# Minibinder changes against a PepSY-like protein

The target is a beta-lactamase-inhibitor-like, PepSY-like protein from Bacteroidota.

Target sequence: MKKIFLGLLAATVLWSCNFLNKGYQDSESFKELKEELIKKFGKDAYYTSFTIANDKNATIVSVTETDNPSSLKMAEWMKLNGVWKQNADVTLEVSEGSKAEDFMFQLDKTMNMELLGKLVDEAKQKVISEKNIKEVNVKMVSFSAPDDGDFSHAQYYIIIEPKQGGTDFKFSYNLDGTLAKFDY

Starting binder: MLKRTYKDKNGGIPISPIPQPGETQEQKKIREIRFAKLTIDLIVNYDIDEDEALKLAFEIRAKI

The two are predicted to dock like this:
């Protein structure tokens, strides 16, 4: 009985460690993250910021969201080590005559999580094939609401890093998924 | 125009690239993400070159 219990406990710990180290390295993981965000914050939540950041020891997802834009109150959340915690209360100020929601985005309306996952795949492949780099990681992914509320110039921002070191590769994509800028 | 004011749950966490004395791993990650967000905003929304955006973000936040 003890031997079987210890074996089950060890397997459970290994799965938990793998889950905590999820790095959002492919388009499938972005589909899963979209479902997670909808479950936690609701499908109609409004956001001003979405960020994924990876380093050797941790993966972070950070969002700033609200269910009620007109309240001028938002919350900054981070998922760290598989656990969501609210880091801050956020108070908004908007220009006279403006609606707060005009400076925010919603999933699958303005910010397309599944397209973003495809862009991550494309960015990784472009670095591998065009720069002859064997192994890369997604270092950062970001989408932010423009402070002026003009989403026509909003962009997905992706940083790809070589596993073995060297320069970072930075990608900006337009909302339609076309590449706007590639810097290294 | 949207302005944001943060009220941190665990005391003030600066938007800074500089390690803070006694910071926890969690506080460090929050600080790094906030600095990264500022830097990315300069690149994407203000079309500033990445090296200049890092320098400018540092100068803006190192005085706060």
């Amino acid at each position: 009985m003890k031997k079987i219990f210890l074996g089950l406990l060890a397997a459970t710990v290994l799965w938990s460690c793998n889950f905590l180290n999820k790095g959002y390295q492919d388009s499938e993981s972005f589909k899963e993250l979209k479902e997670e965000l909808i479950k936690k914050f609701g499908k109609d939540a409004y956001y001003t910021s979405f960020t994924i950041a990876n380093d050797k020891n941790a993966t972070i997802v950070s969002v700033t969201e609200t269910d009620n834009p007109s309240s001028l109150k938002m919350a900054e959340w981070m998922k760290l080590n598989g656990v969501w915690k609210q880091n801050a209360d956020v108070t908004l100020e908007v220009s006279e005559g403006s609606k707060a929601e005009d400076f925010m985005f919603q999933l699958d309306k303005t910010m397309n999580m599944e397209l973003l996952g495809k862009l991550v795949d494309e960015a990784k492949q472009k670095v591998i094939s065009e720069k002859n780099i064997k192994e890369v990681n997604v270092k950062m992914v970001s989408f932010s609401a423009p402070d002026d509320g003009d989403f026509s110039h909003a962009q997905y921002y992706i940083i790809i890093e070589p596993k073995q070191g060297g320069t970072d590769f930075k990608f900006s994509y337009n909302l339609d998924g076309t590449l706007a800028k590639f810097d290294y | 125009m949207l302005k944001r004011t943060y009220k941190d749950k665990n005391g003030g966490i600066p938007i800074s690239p500089i390690p803070q004395p006694g910071e926890t791993q969690e506080q460090k990650k929050i600080r790094e993400i906030r600095f990264a967000k500022l830097t990315i905003d300069l690149i994407v929304n203000y079309d500033i070159d990445e090296d200049e955006a890092l320098k400018l973000a540092f100068e803006i936040r190192a005085k706060i």

All structures and binding outcomes here come from computation, not experiment.

## L2Y + K9D + I30F

This mutant is predicted to bind worse than the starting design, the first template. There, binder Leu2 packs against target Leu92 and Phe103, Lys9 forms a salt bridge with target Asp89, and helix residue Ile30 touches target Met78 and Asn87. The mutant has no reliable modelled placement. Charge reversal or crowding by either ring could be responsible.

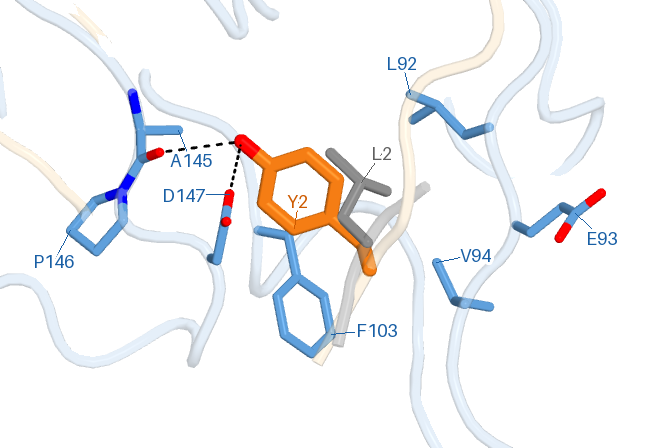
L2Y near target Leu92, Phe103 and Asp147, with the old side chain gray, the new one orange and target residues blue. Dashes in these pictures mark polar contacts in a single prediction; a bond that most other predictions lack is treated as absent in the text.

## M1G

Predicted affinity is essentially unchanged, and the template stays. At the binder's N-terminus, glycine gives up packing against target Asp147 but keeps both hydrogen bonds to target Ser95, which need only the binder's backbone.

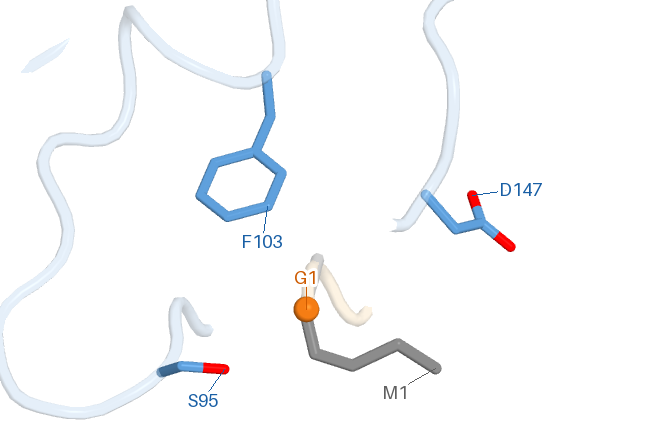
M1G with target Ser95, Phe103 and Asp147.

## L2I

L2I performs on a par with the template in silico and is not kept. On the binder's strand, isoleucine preserves the contacts with target Leu92 and Phe103 and adds packing against Val94 and Asp147. This largely hydrophobic patch seems to accept either shape.

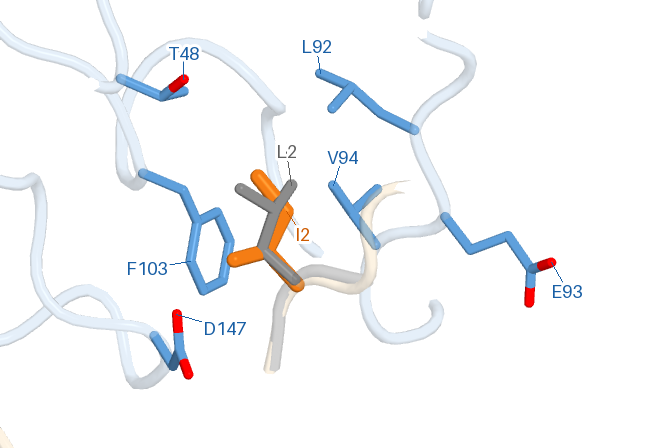
L2I among target Leu92, Val94, Phe103 and Asp147.

## I13V + K37R + I40V

Together these changes are predicted to boost binding, making this mutant the template. Binder loop position 13 has no lasting target contact before or after. In the first helix, Arg37 keeps lysine's salt bridge to target Glu76 and hydrogen bond to Ser49, but loses the bond to Ser62. The smaller Val40 still rests on target Met140 and Tyr157 but leaves Ser142. Binder Asp8 also no longer sits close to the like-charged target Glu76, which may help, but no single change can be credited.

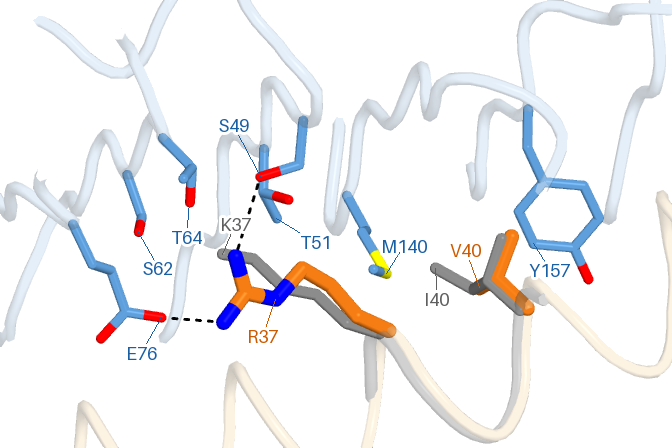
K37R and I40V with target Ser49, Ser62, Glu76, Met140 and Tyr157.

## M1G

On the new template, M1G leaves predicted binding about level and is not adopted. Binder Met1 makes only backbone hydrogen bonds to target Ser95 here, and glycine reproduces them.

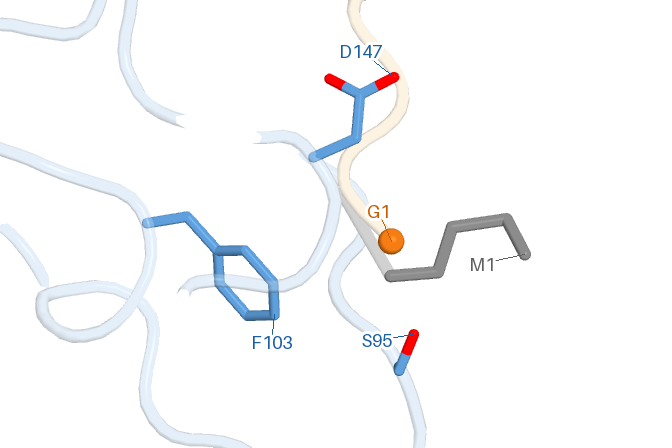
M1G beside target Ser95, Phe103 and Asp147.

## K29I

K29I is predicted to bind about as well as the template, which stays. Binder helix residue Lys29 pairs with target Asp55 and lies against Ile60 and Met78. Isoleucine loses the salt bridge but extends the packing to Leu80. Nearby, binder Glu32 is no longer close to Asp55, while Ile33 and Ala36 lose some packing. The gains and losses may cancel.

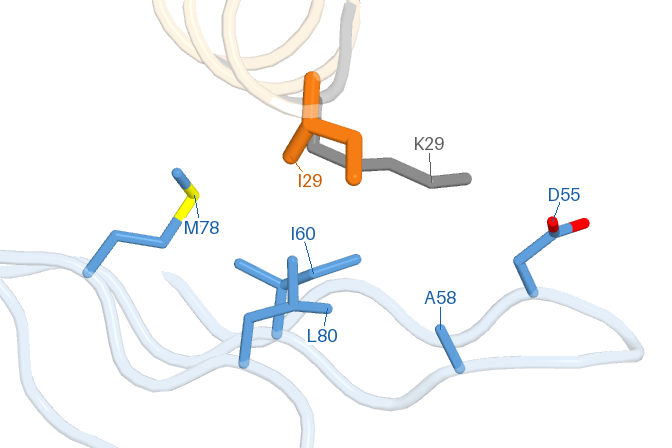
K29I with target Asp55, Ile60, Met78 and Leu80.

## D8S

Predicted affinity is lower with D8S, and no dependable pose emerges. Asp8, at the end of the binder's strand, only grazes target Asn87 and Ala88, so its contacts do not explain the loss.

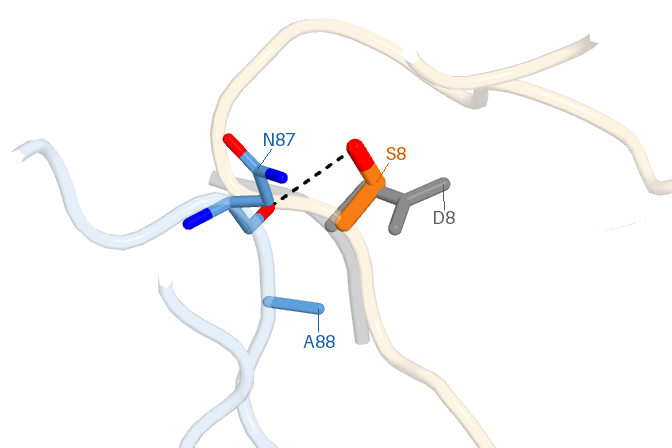
D8S next to target Asn87 and Ala88.

## L2M

This mutant matches the template in silico and is not kept. Binder Met2 retains leucine's packing on target Leu92 and Phe103 and also reaches Thr48 and Val94. As with isoleucine, extra contacts bring no clear advantage, suggesting that leucine already fills the site adequately.

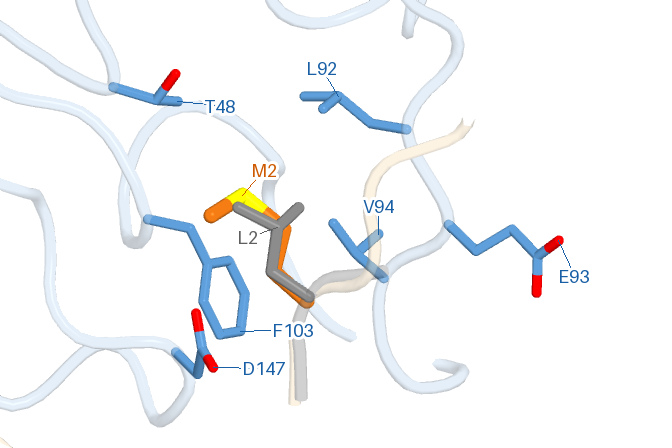
L2M among target Thr48, Leu92, Val94 and Phe103.

## L2N + K7I + I33V

The combination is predicted to bind far worse, and its placement is uncertain. In the template, binder Lys7 pairs its backbone with target Asp89, and helix residue Ile33 packs on target Thr51, Ile60 and Ser62. Polar asparagine seems a poor match for the hydrophobic patch around binder position 2, but shortening Ile33 or replacing Lys7 could also matter.

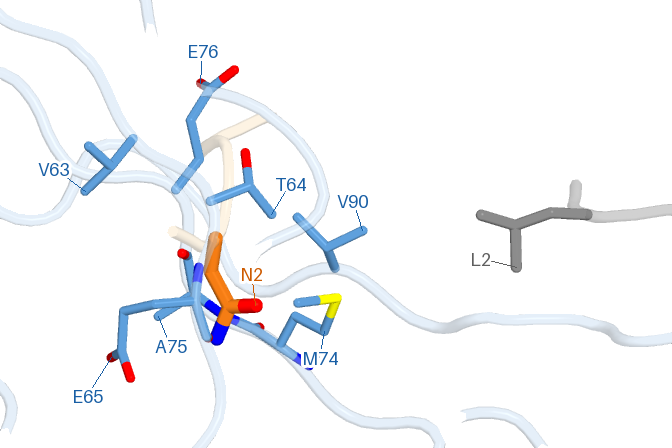
L2N, with the mutant laid onto the template's pose, shown with target Val63, Thr64, Glu76 and Val90.

## R37L

R37L is predicted to diminish binding sharply, leaving no trustworthy pose. Binder Arg37 forms a salt bridge with target Glu76 and a hydrogen bond with Ser49. Leucine can make neither, and would probably leave these polar groups without a partner.

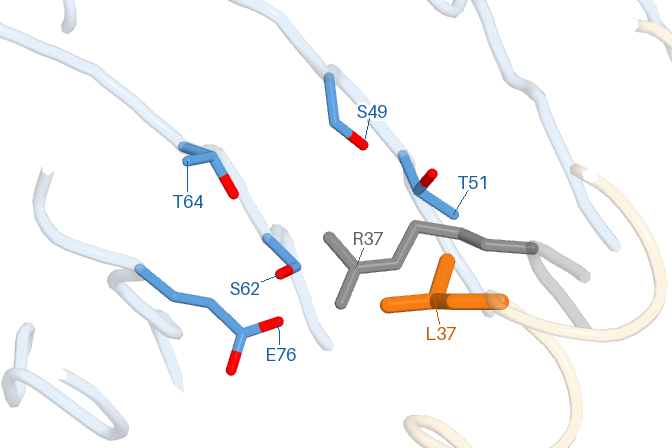
R37L facing target Ser49, Thr51 and Glu76.

## L56K

L56K outperforms the template by a wide margin in silico and replaces it. Neither residue at this position in the binder's second helix makes steady contact with the target. Elsewhere, the backbone of binder Ile48 gains a hydrogen bond to target Lys181, while Arg37 loses its bond to target Ser49 and Glu50 its packing on target Lys170. These shifts hardly explain so large a gain. Lysine may act indirectly, by favoring a suitable arrangement of the binder's helices.

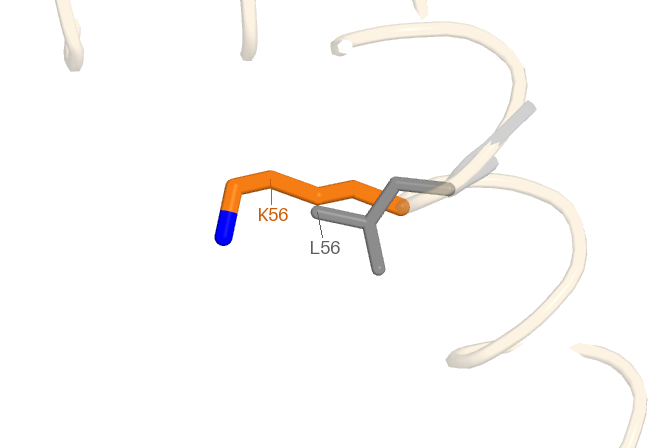
L56K, with no target residue close enough to be drawn.

## I48P

With I48P, predicted affinity is lower. This binder loop position loses its backbone hydrogen bond to target Lys181 and now only brushes that residue, while binder Ala36 comes off target Met140. Proline restricts the backbone and may bend the loop away from its bonding geometry.

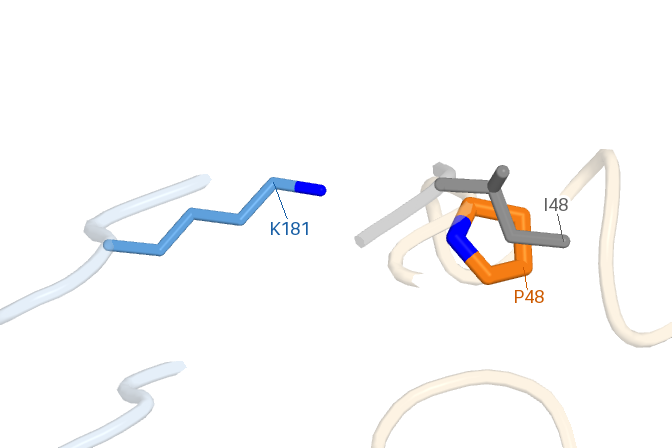
I48P near target Lys181.

## D8T

D8T underperforms heavily in silico. Like aspartate, binder Thr8 scarcely meets target Asn87 and Ala88, but contacts shift along the first helix: binder Glu26 loses its salt bridge to target Lys85, Lys29 leaves target Met78, and Ile30 leaves target Asn87. Some new packing appears, including binder Arg34 on Met78. Since serine also lowers predicted affinity, Asp8 may help position the binder's strand relative to its helix.

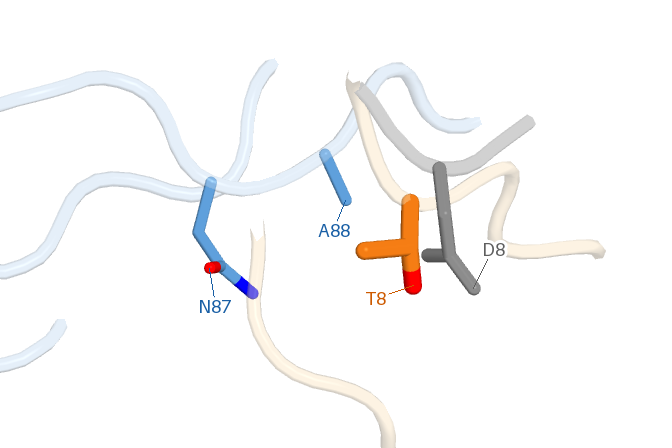
D8T alongside target Asn87 and Ala88.

## M1L + D41N + E50D

This mutant is predicted to bind worse, although most local contacts survive. Binder Leu1 keeps the bonds to target Ser95 and packing on Asp148 but leaves Asp147. In the helices, Asn41 retains the hydrogen bond to target Ser144, and the shorter Asp50 still pairs with target Lys170. The bond from binder Ile48 to target Lys181 disappears, a possible cause that cannot be traced to one change.

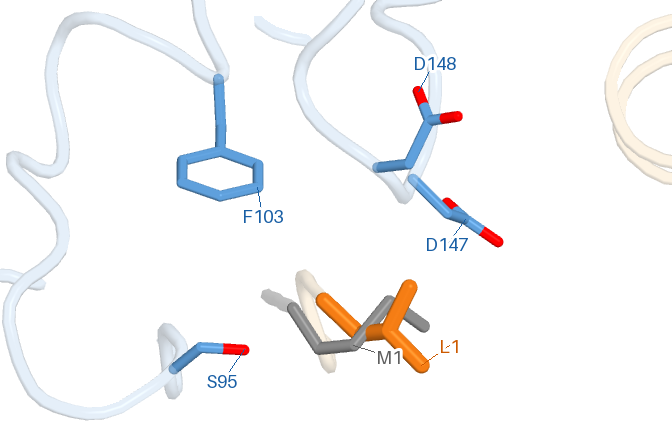
M1L with target Ser95, Asp147 and Asp148.

## K29Q + R37K + N45Q

Predicted binding holds about steady, so the template stays. In the binder's first helix, Gln29 gives up the salt bridge to target Asp55 and packs on Ile60 and Leu80 instead of Ile60 and Met78. Lys37 preserves the salt bridge to target Glu76 and touches Thr51, while Gln45 largely loses asparagine's contact with target Asp147. Either positive side chain appears workable at position 37, and the Asp55 pairing again looks dispensable.

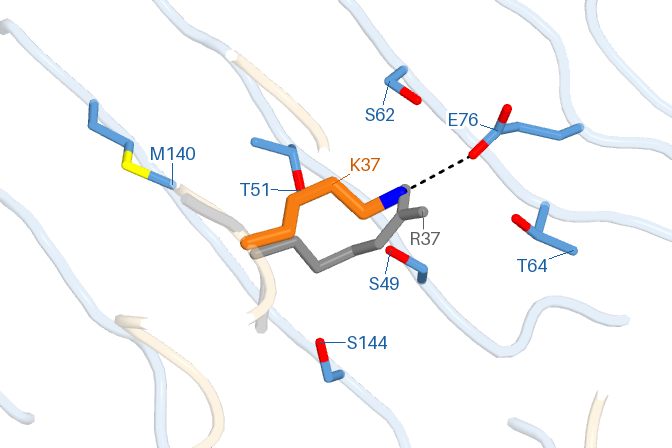
R37K with target Ser49, Thr51 and Glu76.

## Y6R

Y6R is predicted to diminish binding. On the binder's strand, Tyr6 lies against target Glu76 and Val90. Arginine forms a salt bridge with Glu76 and touches Ala88 but loses Val90, and the bond between binder Ile48 and target Lys181 also goes. Glu76 already pairs with binder Arg34 and Arg37, so another positive charge may be worth less than the ring's packing.

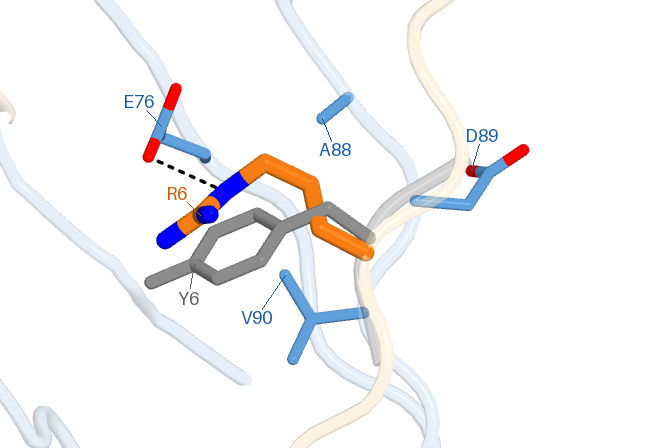
Y6R with target Glu76, Ala88 and Val90.

## R37Y

Predicted affinity is much lower with R37Y. Binder Tyr37 loses the salt bridge to target Glu76 and only skims Thr51. Along the helix, binder Glu26 separates from target Lys85 and Lys29 leaves target Ile60 and Met78, while Glu26 and Ile30 settle on target Leu80. Together with leucine, this suggests that position 37 needs a positive charge, which neither bulk nor a hydroxyl replaces.

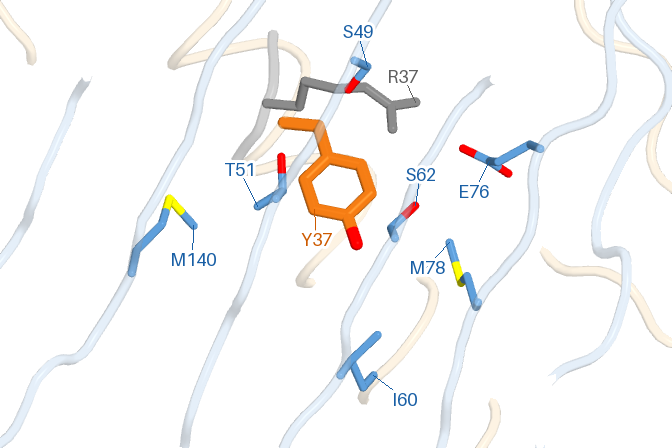
R37Y with target Thr51, Glu76 and Met78.

## M1G

On this template, M1G is predicted to bind better and is kept. Binder Gly1 preserves both backbone hydrogen bonds to target Ser95 while shedding methionine's packing on Asp147 and Asp148. The contacts do not explain the gain. The same change is neutral on both earlier templates, so its benefit may depend on the rest of the binder.

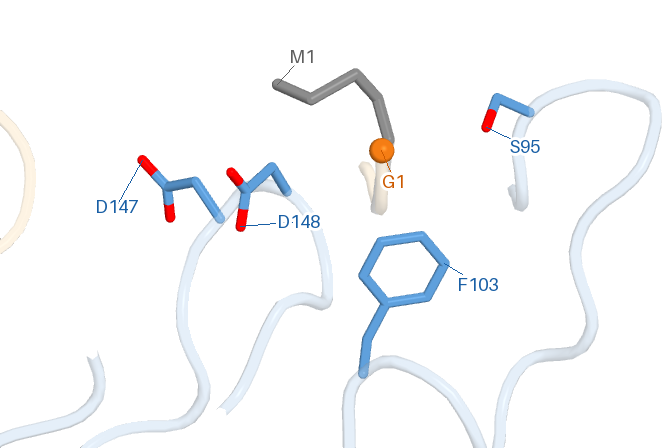
M1G near target Ser95, Asp147 and Asp148.

## The final design

The best design carries M1G + I13V + K37R + I40V + L56K. It is predicted to bind far better than the start, with a confidently modelled interface.

Final binder: GLKRTYKDKNGGVPISPIPQPGETQEQKKIREIRFARLTVDLIVNYDIDEDEALKKAFEIRAKI

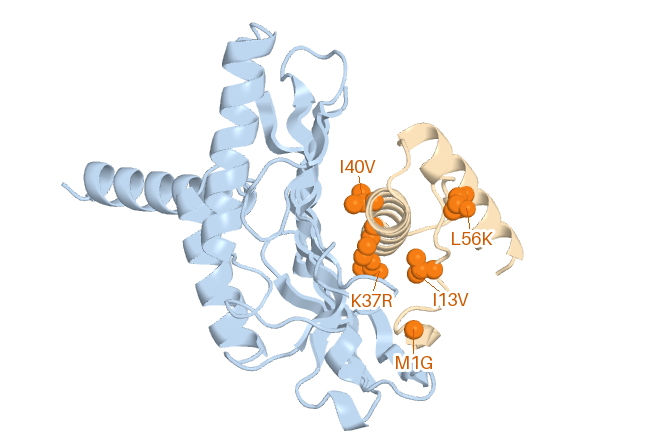
The whole final complex, with the target pale blue, the binder pale orange and side chains that differ from the start as orange spheres.

## What the predictions favor

The models favor a binder strand whose positions 1, 3, 5, 7 and 9 pair their backbone with the target between Ser95 and Asn87. Position 1 needs no side chain. Position 2 suits leucine, isoleucine or methionine against target Leu92 and Phe103, and tyrosine is preferred to arginine at position 6.

In the binder's first helix, position 37 calls for arginine or lysine facing target Glu76, whereas position 29 can do without its charge. Hydrophobic Ile30 and Ile33 cover target Met78 and Ile60, and Ala36, Val40, Ile43 and Val44 cover Met140 and Tyr157. Further along, acidic binder residues 47 and 50 meet target Lys181 and Lys170. These positions are not varied singly, so their preferences are less certain.

Residues with little or no target contact matter too: the predictions favor Asp8 and Lys56 in the binder. They argue against serine or threonine at position 8, leucine or tyrosine at 37, and proline at 48, whose backbone otherwise can bond to target Lys181.